# Tuning a nanobody against a bacterial DUF427 protein

The starting design is a nanobody that rests all three of its binding loops, CDR1 to CDR3, against a bacterial DUF427 domain-containing protein. Every structure and outcome here is a computed prediction, not a laboratory measurement.

Target: MVSAIWNDATIATSNETVVVEGNHYFPPSAVDFGLLEMSPHTSVCPIKGTARYFHVRVGDALNANAAWTYPDPTPEAEGIRDHVAFWKGVDVA

Starting design: EVQLVESGGGLVQPGGSLTLSCAASGFTISNSGMAWYRQAPGKKRELVAAILPTWRKEYMDSVKGRFTISRDNAKNSVYLQMNSLRAEDTAVYYCARLSLNTLTPDSWGQGTLVTVSS

A model of the two together, with the target as the first chain:
């Protein structure tokens, strides 16, 4: 079982994460989107497609662009469609 | 108790527009898929549009480019902007909560009637 924790809040927990390039991708049903705010930031991976980002918010604390998802992935990345991954100090273990 | 309350239905001429609203209570929509379905007399209820927390939106082919689904997590509400309405869009429109596991409805609103007629 893997959890994503930031600022003492559990953002996601799953036994069914997909690991791609060392990142745990959590299925959307395992994510507390109440702790995520939509960001206008995007990035492009040639292999996976366009990533859309969320800020992680716990109370008044904000970790900008600390989560990402591929809502329209390439065929190679279909297995992580709508999954959410975390970085920037979010503790994933 | 989960409740979904639709509003904004009415009578509109072909080519007209309506905005449907769905106010959710008893749960926070941020952790759910949300969808609009419709049912015309004598037909099965069919998916019109869906929106996921991951920014993914889905539309049935006949409404693409005319309808837009959106969500406002702060107001716990989902909307359907319907433009360029046609007679075949006449139906009762239902708001639904989707399980993110199955992407199928697990809760329904009472429906709002949309009539497109001259």
């Amino acid at each position: 079982m893997v959890s994503a924790i930031w600022n003492d809040a559990t953002i996601a927990t799953s036994n069914e994460t997909v690991v791609v390039e060392g990142n745990h991708y959590f299925p959307p049903s395992a994510v507390d989107f109440g702790l995520l705010e939509m960001s206008p930031h995007t990035s492009v991976c040639p292999i996976k497609g366009t990533a859309r980002y969320f800020h992680v918010r716990v109370g008044d604390a904000l970790n900008a662009n600390a989560a990402w998802t591929y809502p329209d992935p390439t065929p190679e990345a279909e297995g992580i469609r709508d999954h959410v991954a975390f970085w920037k100090g979010v503790d994933v273990a | 108790e989960v409740q979904l309350v639709e509003s904004g239905g009415g009578l509109v001429q072909p080519g007209g527009s309506l905005t449907l609203s769905c106010a959710a209570s008893g749960f926070t929509i941020s952790n759910s898929g949300m969808a609009w379905y419709r049912q015309a007399p004598g037909k099965k209820r069919e998916l019109v549009a869906a929106i996921l927390p991951t920014w993914r939106k889905e539309y049935m082919d006949s409404v693409k480019g005319r309808f837009t689904i959106s969500r406002d997590n702060a107001k716990n509400s989902v909307y359907l902007q319907m433009n360029s309405l046609r007679a075949e869009d006449t139906a009762v429109y239902y708001c639904a909560r989707l399980s993110l596991n199955t992407l199928t409805p697990d809760s329904w609103g009472q429906g709002t009637l949309v009539t497109v007629s001259s």

Numbering runs sequentially along each chain, not by an antibody scheme. The binder's CDR1 meets target D32 and F33 through N31. Its CDR2 lies over target F33 and D82 and sets W55 against target M38, R52 and F54, while its CDR3 reaches target P28 and S29. Each trial mutates the baseline, meaning the best design so far.

Trial 1. Does N31->R in CDR1 weaken or strengthen the predicted association? Result: Weakens it greatly. Asparagine hydrogen-bonds to target D32 and the backbone of target F33, whereas the arginine variant has no reliable placement. In this pose, arginine is probably too long to reproduce those bonds.

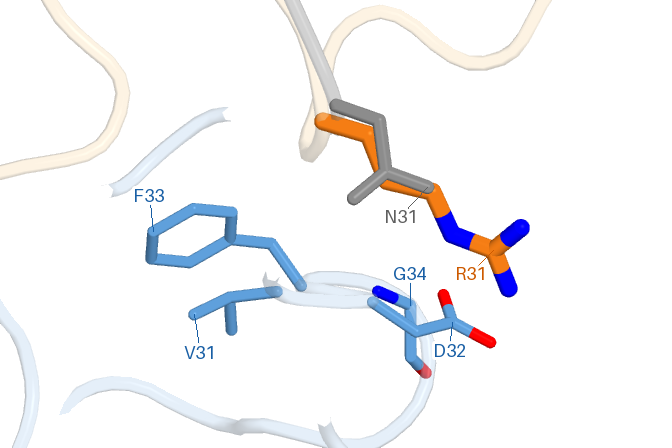
N31->R near target D32 and F33, with the old side chain gray, the new one orange and target residues blue. Each close-up shows one of several predicted models, with close polar atoms joined by dashes; only those that persist from model to model count as bonds in the text.

Trial 2. Would T54->S in CDR2 help or hurt the modelled interaction? Result: Hurt, badly. Threonine lies against target F33 and D82 and hydrogen-bonds to the latter. Serine keeps the hydroxyl, yet the pose becomes uncertain, suggesting that threonine's methyl group supplies packing or orients the bond.

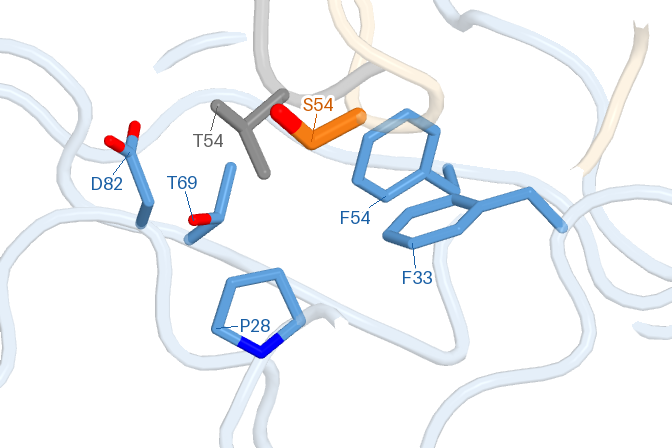
T54->S near target F33, F54 and D82.

Trial 3. Is P53->Y in CDR2 predicted to be better, worse or a tie? Result: Far worse. Proline rests on target F33, and with tyrosine no convincing complex emerges. The bulky ring may not fit the loop as it now sits.

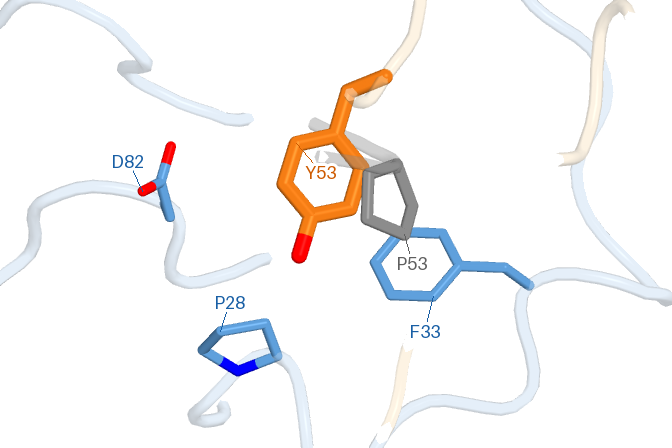
P53->Y near target P28, F33 and D82.

Trial 4. Up, down or flat: where does S30->I in CDR1 send predicted binding? Result: Up. Serine only grazes target F33 and G34, while isoleucine packs against both. The larger nonpolar side chain plausibly covers surface that serine leaves exposed. This mutation joins the baseline.

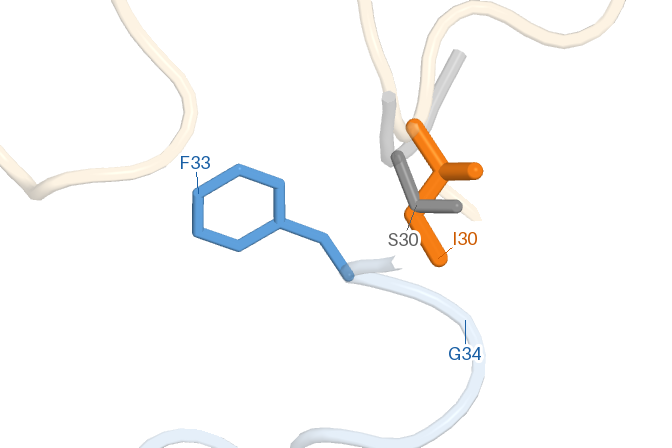
S30->I beside target F33 and G34.

Trial 5. Plainly, does P53->V help or harm expected binding? Result: Harms it severely. Proline's contact with target F33 gives way to an unresolved pose. Valine is compact and nonpolar too, so those traits alone seem insufficient, and proline's backbone constraint may matter in this setting.

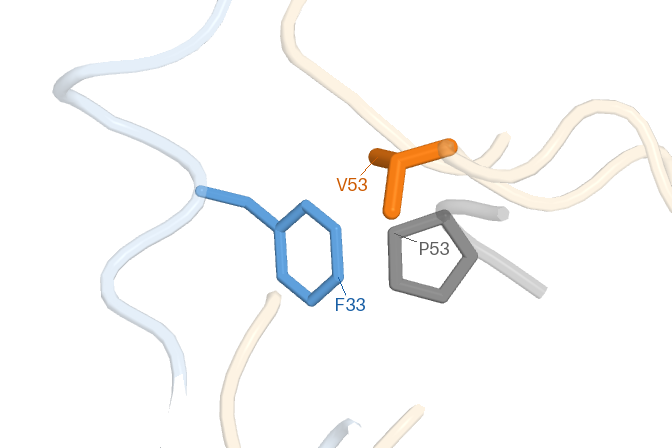
P53->V beside target F33.

Trial 6. Does S32->A in CDR1 weaken or strengthen the computed association? Result: Weakens it. Neither serine nor alanine touches the target consistently, so the contacts do not explain the loss.

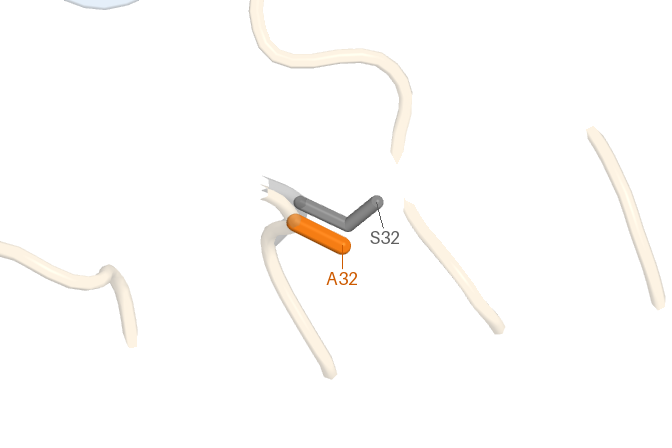
S32->A, with no target residue close enough to draw.

Trial 7. Would L52->R in CDR2 help or hurt the predicted interaction? Result: Hurt, by a wide margin. Leucine just brushes target D82. Arginine might seem a natural partner for that acid, but the variant finds no dependable pose. Crowding or repulsion from neighbouring target R81 could be responsible.

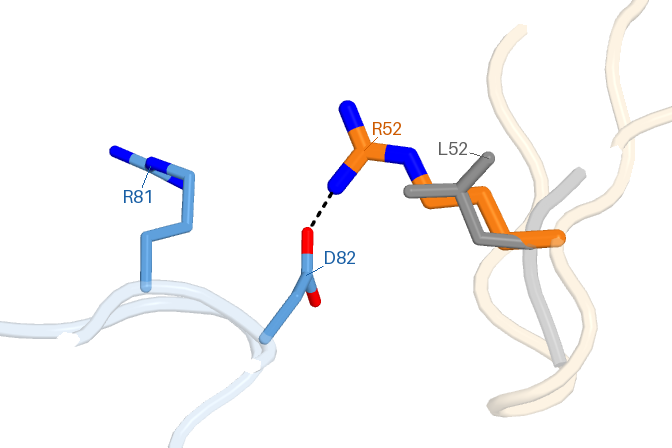
L52->R near target R81 and D82.

Trial 8. Better, worse or tie: what is the prediction for R56->G in CDR2? Result: Roughly a tie. Arginine forms a salt bridge with target D82 but also presses against the like charge of target R81. Glycine only skims target P71 and D82, while binder L52 gains packing on D82. The losses and gains may cancel, and the baseline keeps arginine.

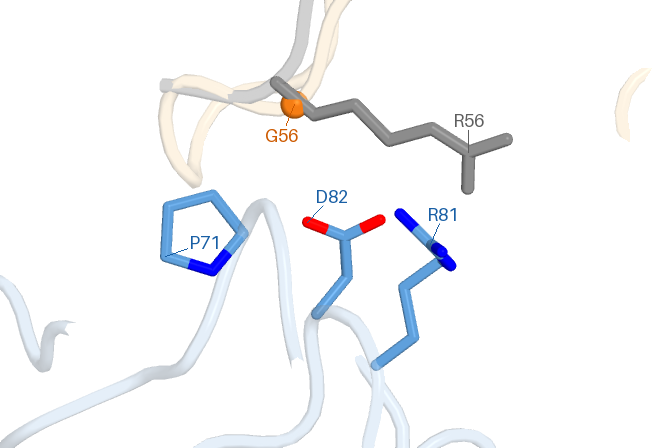
R56->G near target P71, R81 and D82.

Trial 9. Is modelled binding up, down or flat with L100->K in CDR3? Result: Sharply down. Leucine covers target P28 and S29, and the lysine variant cannot be placed with confidence. A charge is probably costly where a nonpolar side chain meets the proline ring.

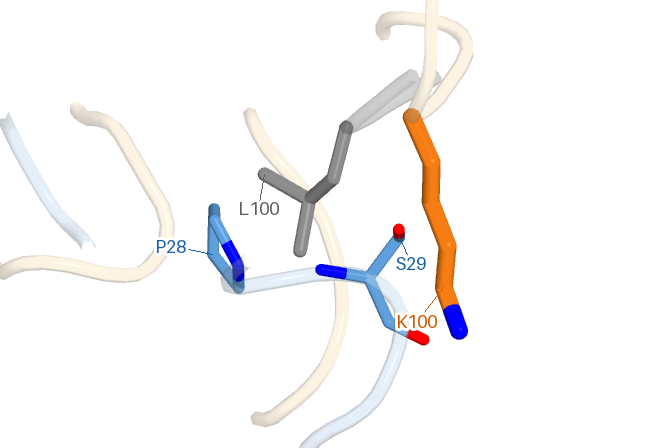
L100->K beside target P28 and S29.

Trial 10. Put simply, does W55->F in CDR2 help or harm predicted binding? Result: Helps. Tryptophan contacts target M38, R52, Y53, F54 and T69. Phenylalanine keeps them all and adds target P71, so the smaller ring appears to fit this patch more neatly. Elsewhere, binder N31 gains packing on target D32, and binder R56 stops pressing on target R81. The mutation is carried forward alongside S30->I.

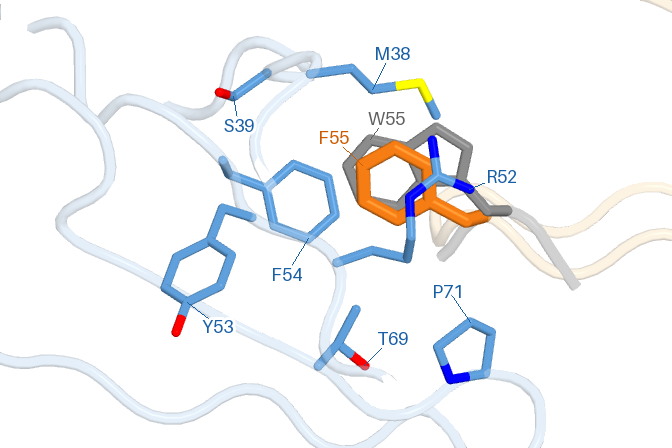
W55->F among target M38, R52, Y53, F54, T69 and P71.

Trial 11. Do S32->A in CDR1 and P53->M and K57->T in CDR2 together weaken or strengthen the expected association? Result: They weaken it greatly, leaving no trustworthy pose. Of the replaced residues, only proline has a steady contact, with target F33. S32->A already hurts an earlier baseline, but this trial cannot apportion the blame.

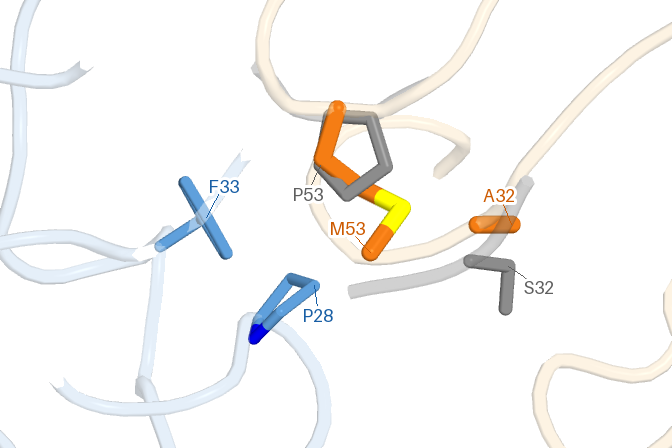
P53->M and S32->A, shown with target P28 and F33.

Trial 12. Would L100->G help or hurt the computed interaction? Result: Hurt, heavily. Glycine removes the side chain that lies on target P28 and S29, and the binder's position becomes unclear. Together with trial 9, this suggests that the site needs nonpolar bulk.

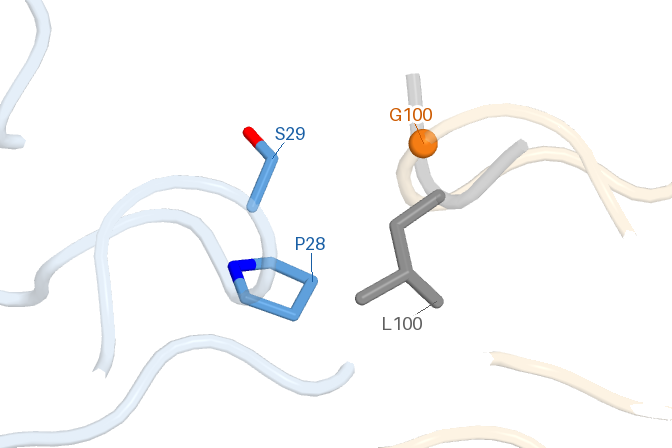
L100->G beside target P28 and S29.

Trial 13. Up, down or flat: how does N31->R affect predicted binding now that the baseline carries I30 and F55? Result: Far down. Asparagine still bonds to target D32 and the F33 backbone, and replacing it again unsettles the complex. This arrangement seems to depend on those short polar links.

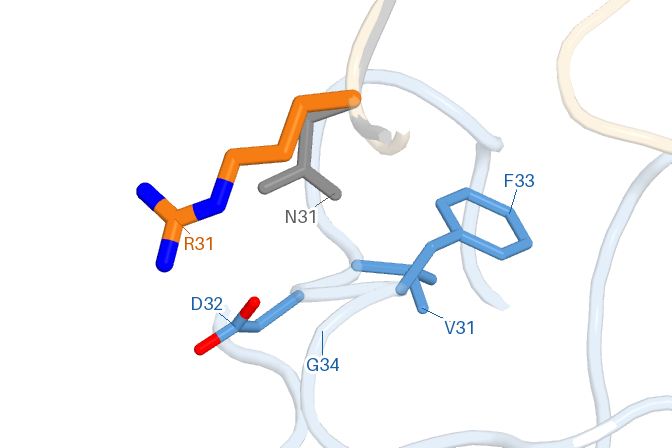
N31->R near target V31, D32, F33 and G34.

Trial 14. Is expected binding up, down or flat with P53->M alone? Result: Steeply down. Proline sits on target F33, while methionine yields no credible pose even without the other mutations of trial 11. As a lone change, a flexible side chain apparently cannot stand in for the rigid ring.

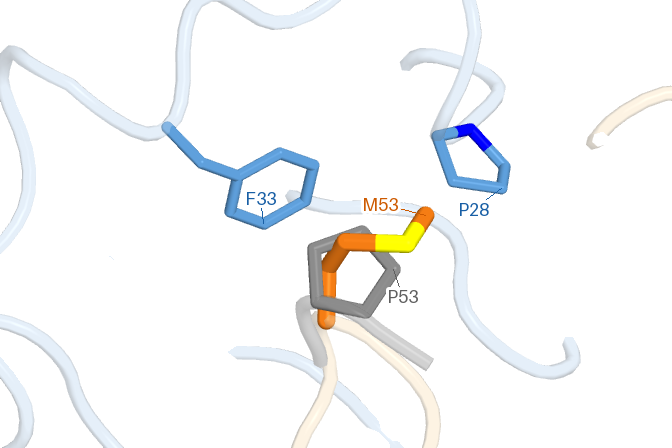
P53->M near target P28 and F33.

Trial 15. Plainly, do T28->S and N31->R in CDR1, combined with P53->M, help or harm predicted binding? Result: They help, and the binder shifts on the target. Binder R31 trades asparagine's hydrogen bonds for a salt bridge with target E37, though it nears the positive target R57. Binder M53 keeps the contact with target F33 and extends to L36. Position 28 has no steady contact before or after. Meanwhile, binder I30 leaves target F33 for E37 and M38, forming a backbone-to-backbone hydrogen bond with M38. Binder T54 loses its bond to target D82, and binder F55 loses target Y53. Since N31->R and P53->M each fail alone on this same baseline, the long side chains may support each other in the new pose, although a role for T28->S cannot be excluded. All three enter the baseline.

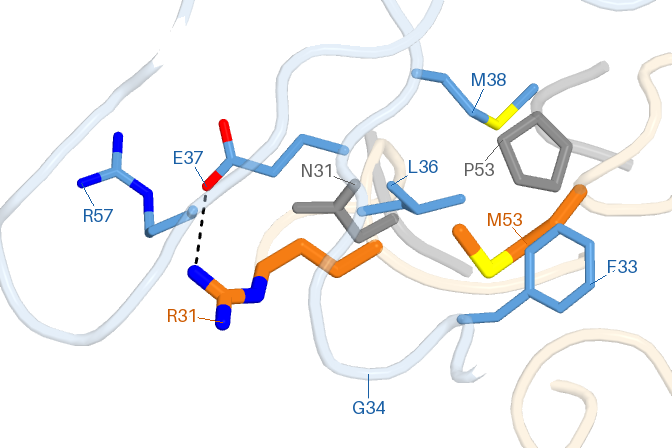
N31->R and P53->M, shown with target F33, L36, E37, M38 and R57.

Trial 16. Does F55->H weaken or strengthen the modelled association? Result: Weakens it drastically. Phenylalanine nestles among target M38, R52, F54, T69 and P71, but histidine gives no well-defined complex. Its smaller, polar ring is probably a poor match for this largely nonpolar packing.

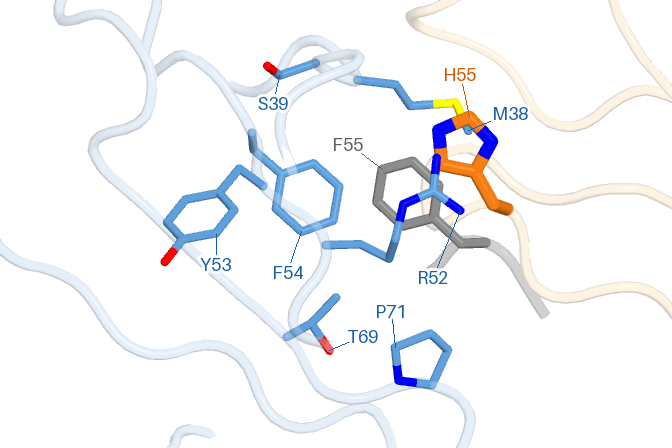
F55->H among target M38, R52, F54, T69 and P71.

Trial 17. Would T54->E, F55->Y and R56->Y in CDR2 help or hurt the predicted interaction? Result: Hurt, severely. These mutations replace the threonine on target F33, the ring beside target M38 and the arginine paired with target D82, and no firm pose remains. Adding an acid while removing a base near D82 may be unfavorable, but no mutation is isolated here.

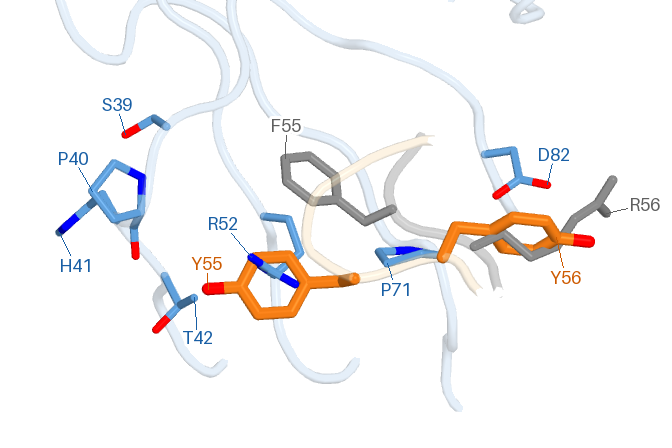
F55->Y and R56->Y, shown with target R52, P71 and D82.

Trial 18. Is F55->L computed to be better, worse or a tie? Result: Much worse. Phenylalanine spans the patch from target M38 to P71, whereas the leucine variant has no secure placement. Being nonpolar seems insufficient here, and a broad, flat ring probably matters.

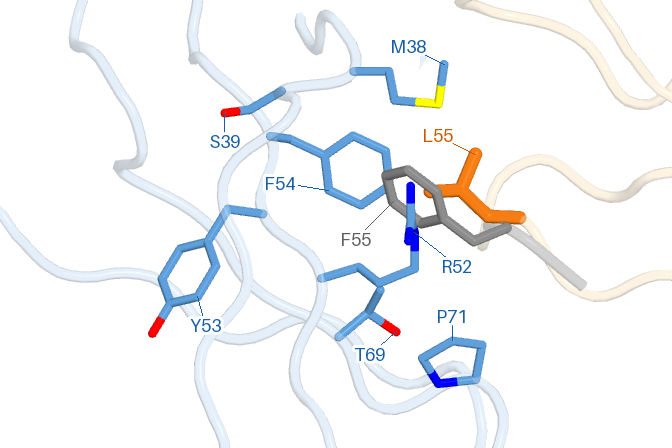
F55->L among target M38, R52, F54, T69 and P71.

The best design overall comes from trial 15 and carries T28->S, S30->I, N31->R, P53->M and W55->F. It is predicted to be far better than the start, with moderate confidence in its interface.

Final design: EVQLVESGGGLVQPGGSLTLSCAASGFSIIRSGMAWYRQAPGKKRELVAAILMTFRKEYMDSVKGRFTISRDNAKNSVYLQMNSLRAEDTAVYYCARLSLNTLTPDSWGQGTLVTVSS

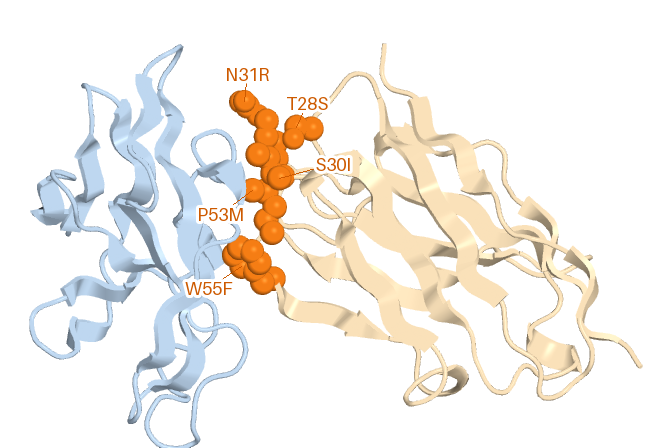
The final complex, with the target pale blue, the binder pale orange and side chains that differ from the start as orange spheres.

What does this target want from a binder? The predictions favor nonpolar packing on two patches. On the one formed by target M38, R52, F54, T69 and P71, phenylalanine at binder position 55 outperforms tryptophan, while histidine and leucine fare far worse. Along target F33 to M38, they favor isoleucine at binder position 30, with methionine at 53 and an arginine at 31 that pairs with target E37. Binder T54, L100 and N101 also gather on target F33 in the final pose, and framework R71 meets target M38.

In the earlier pose, the predictions favor keeping binder S32, T54 and L100, while the R56 salt bridge appears dispensable. They argue against arginine at binder position 52, lysine or glycine at 100, and the lone replacements tried at 31 and 53. Arginine and methionine at those last two positions are favored only in the combination that includes S28 and shifts the pose.